Antibody Fv variants against a bacterial acetyltransferase

The antibody covers a patch of a bacterial acetyltransferase where loops meet helices and strands. Acidic side chains and arginines lie there among prolines, phenylalanines and a leucine, making a surface that is part polar and part greasy.

Target: MTDLRFDFIDPRHPLYEGELELRFRVLREPLGHAREDVKFPFENESLHLVAHAGGVVQGCVLFNPEDAHSGRLFQMAVLPSLQGKGLGAKLVRALEDELRKRGFRHVHLHARAPVVPFYERLGYAVYDEPFVEVGIPHRHMQRDL

Starting Fv: VH: QVQLQESGPGLVKPSETLSLTCTVSGFSSSLLGWHWVRQAPGKGLEWLGVIYGNGDTIYNTPFTSRLTISVDTSKNQFSLKLSSVTAADTAVYYCARSNSGALRHWGQGTLVTVSS VL: EIVLTQSPDFQSVTPKEKVTITCRASQSVIKYLHWYQQKPDQSPKLLIKHASTLASGIPSRFSGSGSGTDFTLTINSLEAEDAATYYCQQSGKDPFTFGQGTKLEIK

Predicted complex (target, then binder):
Amino acid sequence: MTDLRFDFIDPRHPLYEGELELRFRVLREPLGHAREDVKFPFENESLHLVAHAGGVVQGCVLFNPEDAHSGRLFQMAVLPSLQGKGLGAKLVRALEDELRKRGFRHVHLHARAPVVPFYERLGYAVYDEPFVEVGIPHRHMQRDL
Amino acid sequence: QVQLQESGPGLVKPSETLSLTCTVSGFSSSLLGWHWVRQAPGKGLEWLGVIYGNGDTIYNTPFTSRLTISVDTSKNQFSLKLSSVTAADTAVYYCARSNSGALRHWGQGTLVTVSS
Amino acid sequence: EIVLTQSPDFQSVTPKEKVTITCRASQSVIKYLHWYQQKPDQSPKLLIKHASTLASGIPSRFSGSGSGTDFTLTINSLEAEDAATYYCQQSGKDPFTFGQGTKLEIK
């Protein structure tokens, strides 16, 4: 295999369409949502990290700043054939390293209930009450960097 | 602390170009959107447009032919140029920075009067 | 292109009362709807983002609700300093748009 690369991109980058397709297939298509429902109104205000090889986006994670030192991790997606092999953890760690360099100190996220243990192993802790989003049980999770 | 401050001439003649600069200090991230909003005397808020750190711009429809927003990231400044102004362009002009689509930080506003 | 229509345009209210302001969008903005307070000769101040999330430093008497096309800002016990003009703004579709404003005065 070609070496896997991690790059921060923006919506002008050639890999952006591959990122959107991955987010669709992993996050939206299983819920019956349309391909057009993938983009957020604030894509240009978010940090996009992609893991890719040979022009193919294999994983991504996004971060949206909320204030000078904190923000939300979202849109974590890994190709189904590569799930469970540590790529998600590598994406989160690489994102966190960049966030520290940019002066961020605090990250929160919305985790679907089954993936809470994944984030717990990365040092995230549940807070606040459980909630439902897109018909699925979720937990608020956070971490100090 | 993010702080924004508008600067530029307060009086502009009809048919000329209105030109303003917004200086951003404190937290500065190329991820945030840089907006211009105006408010004519006694009227409501009107969104003019946005520029992002990568240079992408979006202008409100009535302004697409007259408005240019640009950014100088090395100076933490962004600017507005509105050409061919009339008395209808008299307003307080605000710069603002968005956070997930919400305009979280606003400048103090600067009145620009279009008059002969 | 999305028109935001606020109701009412103006309301004169008694302190301690509950105030409700509505914002109706011409198309769904999901929950990408925000509320601002503007006092005379001041810049707007963000109150609520994403329909219901209270901005940092805003008193808990302010709350927001709604999704899709119908949104509400509520002030649960009006204080004298809440006399201001209130605007909704959407970021669900480009271009961003504001409602026409709702002016609150104290009786």

Residues are numbered sequentially along each chain, not by an antibody scheme. All structures and binding effects here come from computation rather than measurement. Each mutant is made from, and compared with, the incumbent, the best design so far.

The sequence containing heavy-chain Asn99Ser, in CDR-H3, is predicted to bind more tightly. Asparagine hydrogen-bonds to the backbone of target Pro65 and Glu66 and rests against Glu66, while serine keeps only the Pro65 bond. Heavy-chain Arg97 takes over the Glu66 backbone bond, and heavy-chain Gly33 loses its bond to target Glu45. A smaller residue may fit better against this strand. The replacement is carried forward.

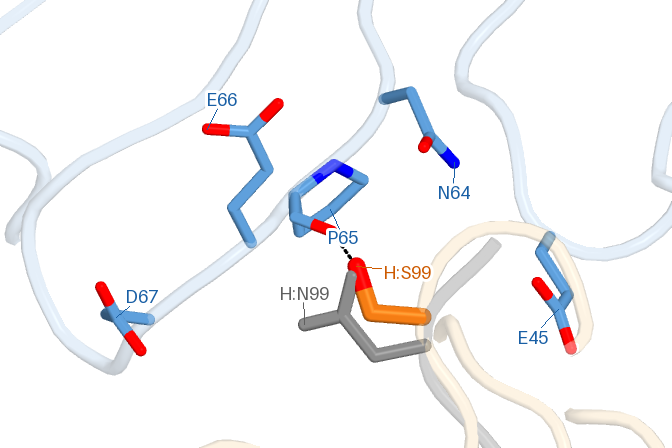
Heavy-chain Asn99Ser, old side chain gray and new one orange, with target Glu45, Asn64, Pro65, Glu66 and Asp67 in blue. Each close-up shows one of several predicted models, with close polar atoms joined by dashes; a bond that most other predictions lack is treated as absent in the text.

Per the model, heavy-chain Arg104Asp, in CDR-H3, probably lowers affinity. Arginine only grazes target Glu66 and Asp67, but aspartate brings a negative charge near this acidic pair, which plausibly repels it. Heavy-chain Phe27 also loses its packing against target Asp67, and heavy-chain Arg97 its bond to target Glu66. Arginine stays.

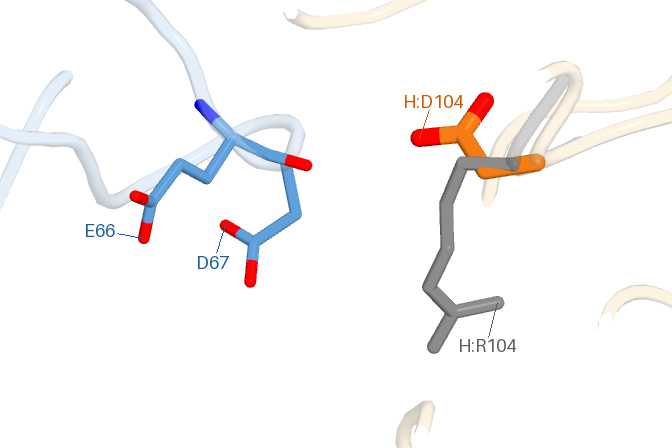
Heavy-chain Arg104Asp beside target Glu66 and Asp67.

One would expect heavy-chain Ser100Glu, in CDR-H3, to bind more tightly than the incumbent. Glutamate preserves serine's contact with target Phe42 and its hydrogen bonds to Glu45 and Asn64, adding packing against Asn64 and a salt bridge to Arg72. Heavy-chain Leu31 also meets target Arg102. The longer polar reach seems to outweigh the like charge of target Glu66 nearby. This mutant becomes the incumbent.

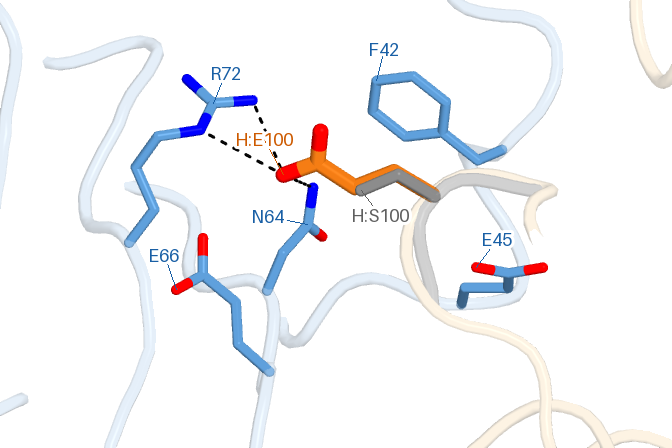
Heavy-chain Ser100Glu with target Phe42, Glu45, Asn64, Glu66 and Arg72.

For heavy-chain Ser99Lys, the takeaway is that predicted binding deteriorates sharply. Serine bonds to the backbone of target Pro65, whereas the lysine mutant cannot be placed reliably, so its contacts are unknown. Lysine may be too long for the site, despite the acidic surroundings. Serine is retained.

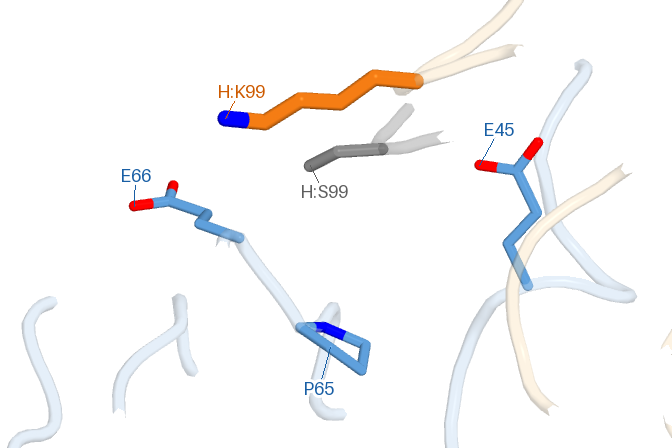
Heavy-chain Ser99Lys near target Glu45, Pro65 and Glu66.

With heavy-chain Ser99Arg, the modelled antibody appears to bind far less tightly. Arginine trades the bond to target Pro65 for packing and a backbone bond at Glu66. Heavy-chain Val2, Leu31 and Leu32 lose their packing against target Ala68, Arg102 and Pro65, respectively, which suggests that bulk here disturbs the wider interface. The incumbent stands.

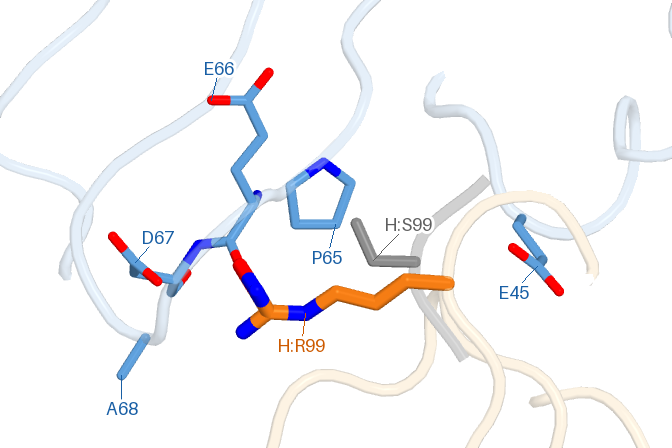
Heavy-chain Ser99Arg with target Glu45, Pro65, Glu66, Asp67 and Ala68.

The light-chain Gly92Arg mutant, altered in CDR-L3, is expected to bind much less avidly than the incumbent. Glycine just brushes target Pro41, and the mutant yields no dependable structure of the complex. Crowding or a change in loop shape is possible, but the contacts do not settle the cause. Glycine stays.

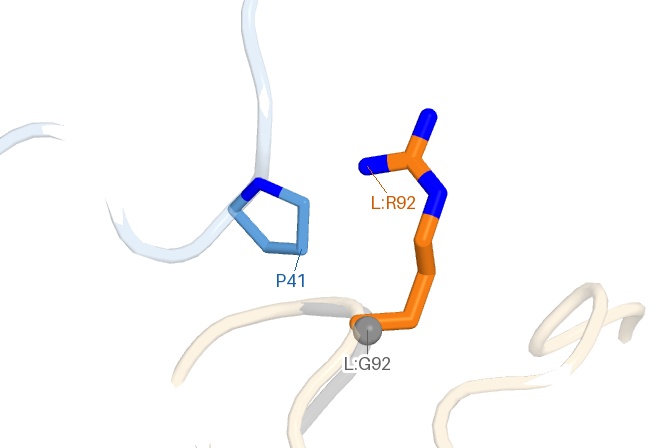
Light-chain Gly92Arg laid onto the earlier design's pose, beside target Pro41.

The sequence containing heavy-chain Arg97Tyr, in CDR-H3, is computed to bind far more loosely. In the incumbent, arginine hydrogen-bonds to the backbone of target Pro65 and Glu66. Where tyrosine would sit is uncertain, but its rigid, neutral ring is unlikely to reproduce those bonds. The replacement is dropped.

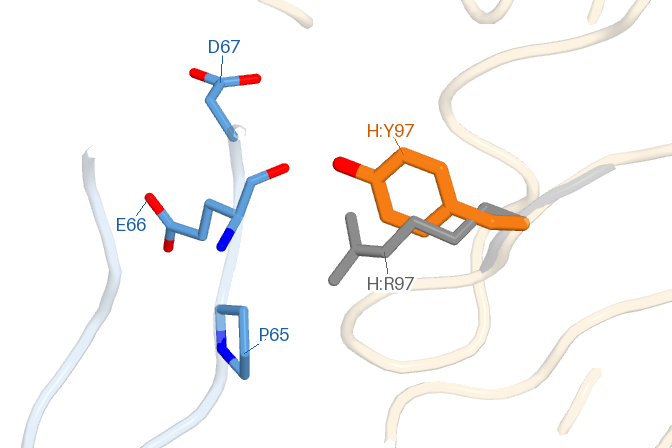
Heavy-chain Arg97Tyr overlaid on the earlier design's pose, with target Pro65, Glu66 and Asp67.

Per the model, heavy-chain Asp56Glu, in CDR-H2, probably leaves affinity about the same. Aspartate's salt bridge to target Arg12 gives way to a hydrogen bond from the longer glutamate to target Asn44, apparently at little net cost. The incumbent keeps aspartate.

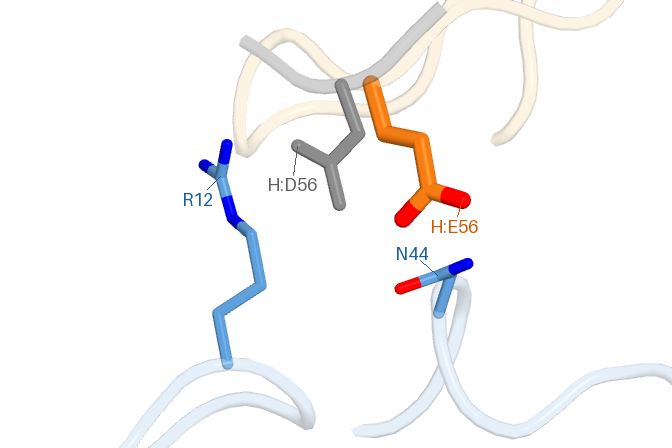
Heavy-chain Asp56Glu with target Arg12 and Asn44.

One would expect heavy-chain Gly26Met, in CDR-H1, to bind much more weakly than the incumbent. Glycine makes only glancing contact with target Ala68, and the mutant has no trustworthy placement to explain the loss. The loop may need a backbone shape that glycine adopts more easily than other residues. Glycine remains.

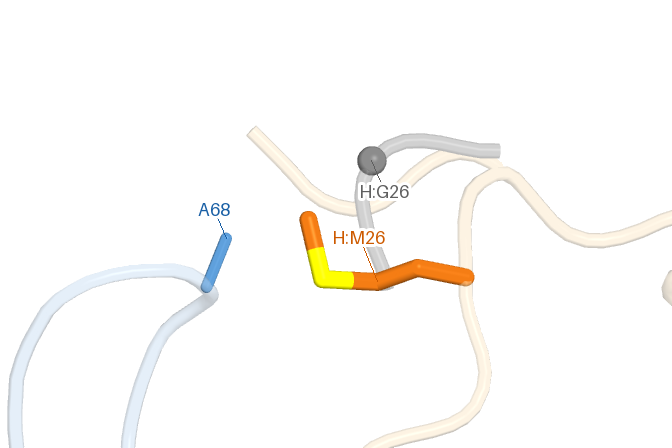
Heavy-chain Gly26Met laid onto the earlier design's pose, near target Ala68.

For heavy-chain Leu31Met, in CDR-H1, predicted binding holds roughly steady. Methionine keeps leucine's packing against target Arg102 and Phe104 and also reaches Leu47, while heavy-chain Glu100 now bonds to target Asn64 through its backbone. Either hydrophobic side chain seems to serve this patch, and leucine is kept.

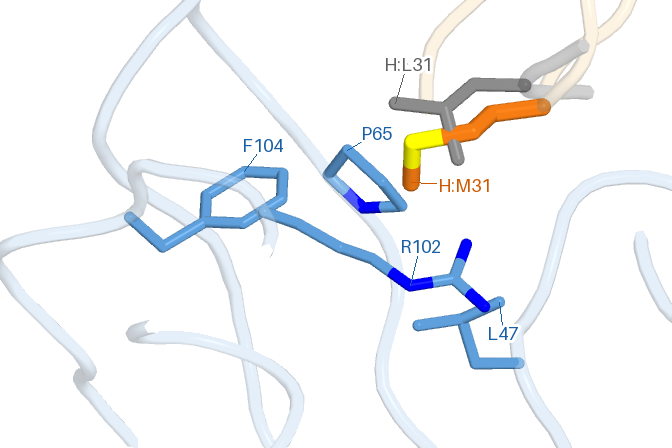
Heavy-chain Leu31Met among target Leu47, Pro65, Arg102 and Phe104.

With heavy-chain Leu32Gly, also in CDR-H1, the antibody appears in the model to bind more tightly. Leucine lies against target Pro65, whereas glycine only skims Asn44 and Glu45. Heavy-chain Leu31 loses its packing against target Arg102, and heavy-chain Glu100 bonds to target Asn64 through its backbone instead of its side chain. These contacts do not readily explain the gain, though removing bulk may let the loops settle. This mutant becomes the incumbent.

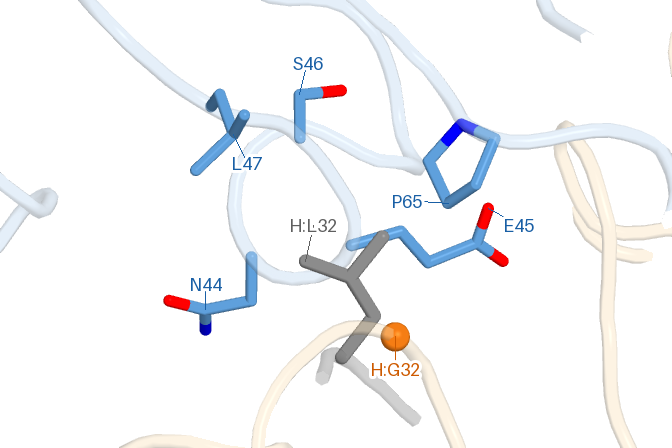
Heavy-chain Leu32Gly with target Asn44, Glu45, Ser46, Leu47 and Pro65.

The heavy-chain Gly101Arg mutant, altered in CDR-H3, is predicted to bind less avidly than the incumbent. Arginine retains glycine's backbone bond to target Glu45, lies against Pro41 and Phe42, and bonds to the Pro41 backbone. The bond from heavy-chain Glu100 to target Asn64 reverts to the side chain. However, light-chain Lys31 and Lys49 lose their salt bridges to target Glu133 and Glu66, which may cost more than the new contacts supply. Glycine stays.

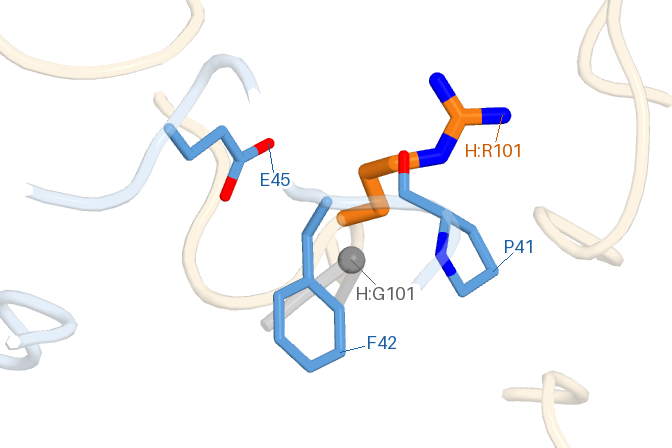
Heavy-chain Gly101Arg beside target Pro41, Phe42 and Glu45.

The sequence containing heavy-chain Asp56Ser is computed to bind with essentially unchanged tightness. Serine gives up the salt bridge to target Arg12 and scarcely reaches that residue or Asn44. Since glutamate also loses the bridge without penalty, it probably contributes little. The incumbent is unchanged.

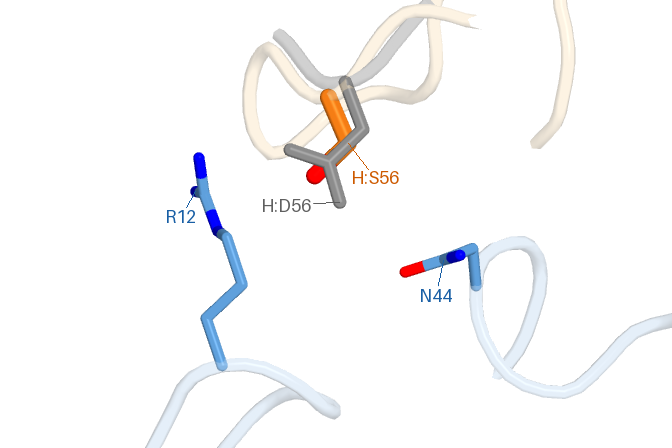
Heavy-chain Asp56Ser near target Arg12 and Asn44.

Per the model, heavy-chain Glu100Leu probably lowers affinity. Leucine keeps the backbone bonds and extends the packing from target Phe42 and Asn64 to Glu66 and Arg72, but cannot form the Arg72 salt bridge. Heavy-chain Arg97 gains a bond to the backbone of target Pro65, while heavy-chain Leu31 loses its packing against target Phe104. A purely nonpolar side chain may be a poor partner for the charged residues here. Glutamate is retained.

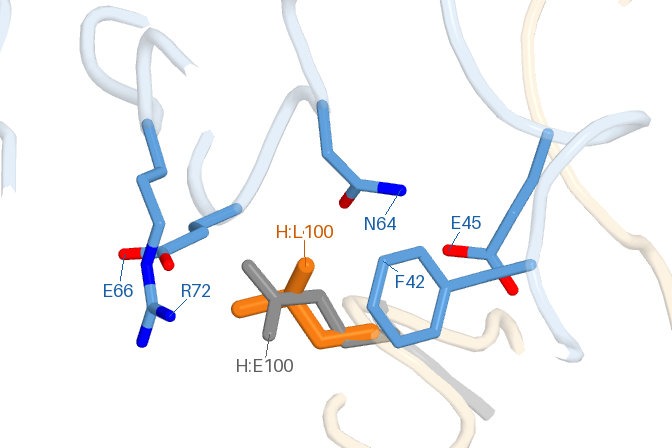
Heavy-chain Glu100Leu with target Phe42, Glu45, Asn64, Glu66 and Arg72.

One would expect heavy-chain Glu100Trp to bind about as tightly as the incumbent. Tryptophan gives up the salt bridge to target Arg72 and the backbone bond to Asn64, but covers Phe42, Asn64, Glu66, Arg72 and Phe74 and hydrogen-bonds to Glu66. Heavy-chain Asp56 gains packing against target Arg12, while light-chain Lys31 and Lys49 lose their salt bridges. Broad packing with a polar bond plausibly offsets the losses. Glutamate stays.

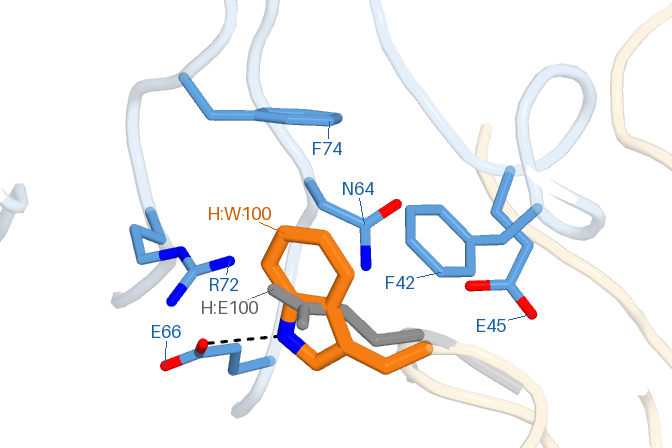
Heavy-chain Glu100Trp with target Phe42, Glu45, Asn64, Glu66, Arg72 and Phe74.

The best design overall is heavy-chain Leu32Gly+Asn99Ser+Ser100Glu, with the light chain unchanged. It is predicted to bind far better than the starting Fv, and its interface is modelled with confidence.

Final Fv: VH: QVQLQESGPGLVKPSETLSLTCTVSGFSSSLGGWHWVRQAPGKGLEWLGVIYGNGDTIYNTPFTSRLTISVDTSKNQFSLKLSSVTAADTAVYYCARSSEGALRHWGQGTLVTVSS VL: EIVLTQSPDFQSVTPKEKVTITCRASQSVIKYLHWYQQKPDQSPKLLIKHASTLASGIPSRFSGSGSGTDFTLTINSLEAEDAATYYCQQSGKDPFTFGQGTKLEIK

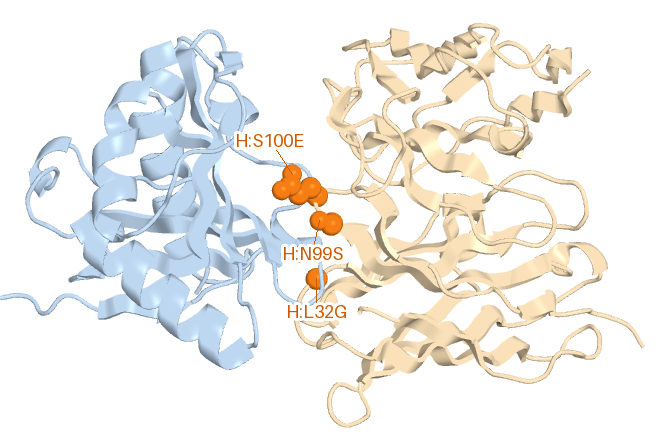
The final complex, target pale blue and antibody pale orange, with side chains that differ from the start as orange spheres.

The predictions favor an interface centered on heavy-chain CDR-H3. Its Arg97 and small Ser99 bond to the target backbone at Glu66 and Pro65, its Ser98 and the backbone of Glu100 and Gly101 hold target Glu45, and its Arg104 pairs with target Asp67. Heavy-chain position 100 does best with a side chain that reaches target Arg72 and combines packing with a polar bond, as glutamate and tryptophan do.

Around this center, hydrophobic heavy-chain Phe27 and Leu31 cover target Pro65 and Phe104, with methionine an equal option at 31. Heavy-chain Tyr52 lies against target Asn44 and Glu45, light-chain Tyr32 meets target Pro41, and light-chain Lys31 and Lys49 pair with target glutamates. Heavy-chain position 56 accepts aspartate, glutamate or serine. The predictions prefer glycine to the larger residues tried at heavy-chain 26, 32 and 101 and light-chain 92. On the heavy chain, they also argue against tyrosine at 97, long basic side chains at 99, leucine at 100 and aspartate at 104.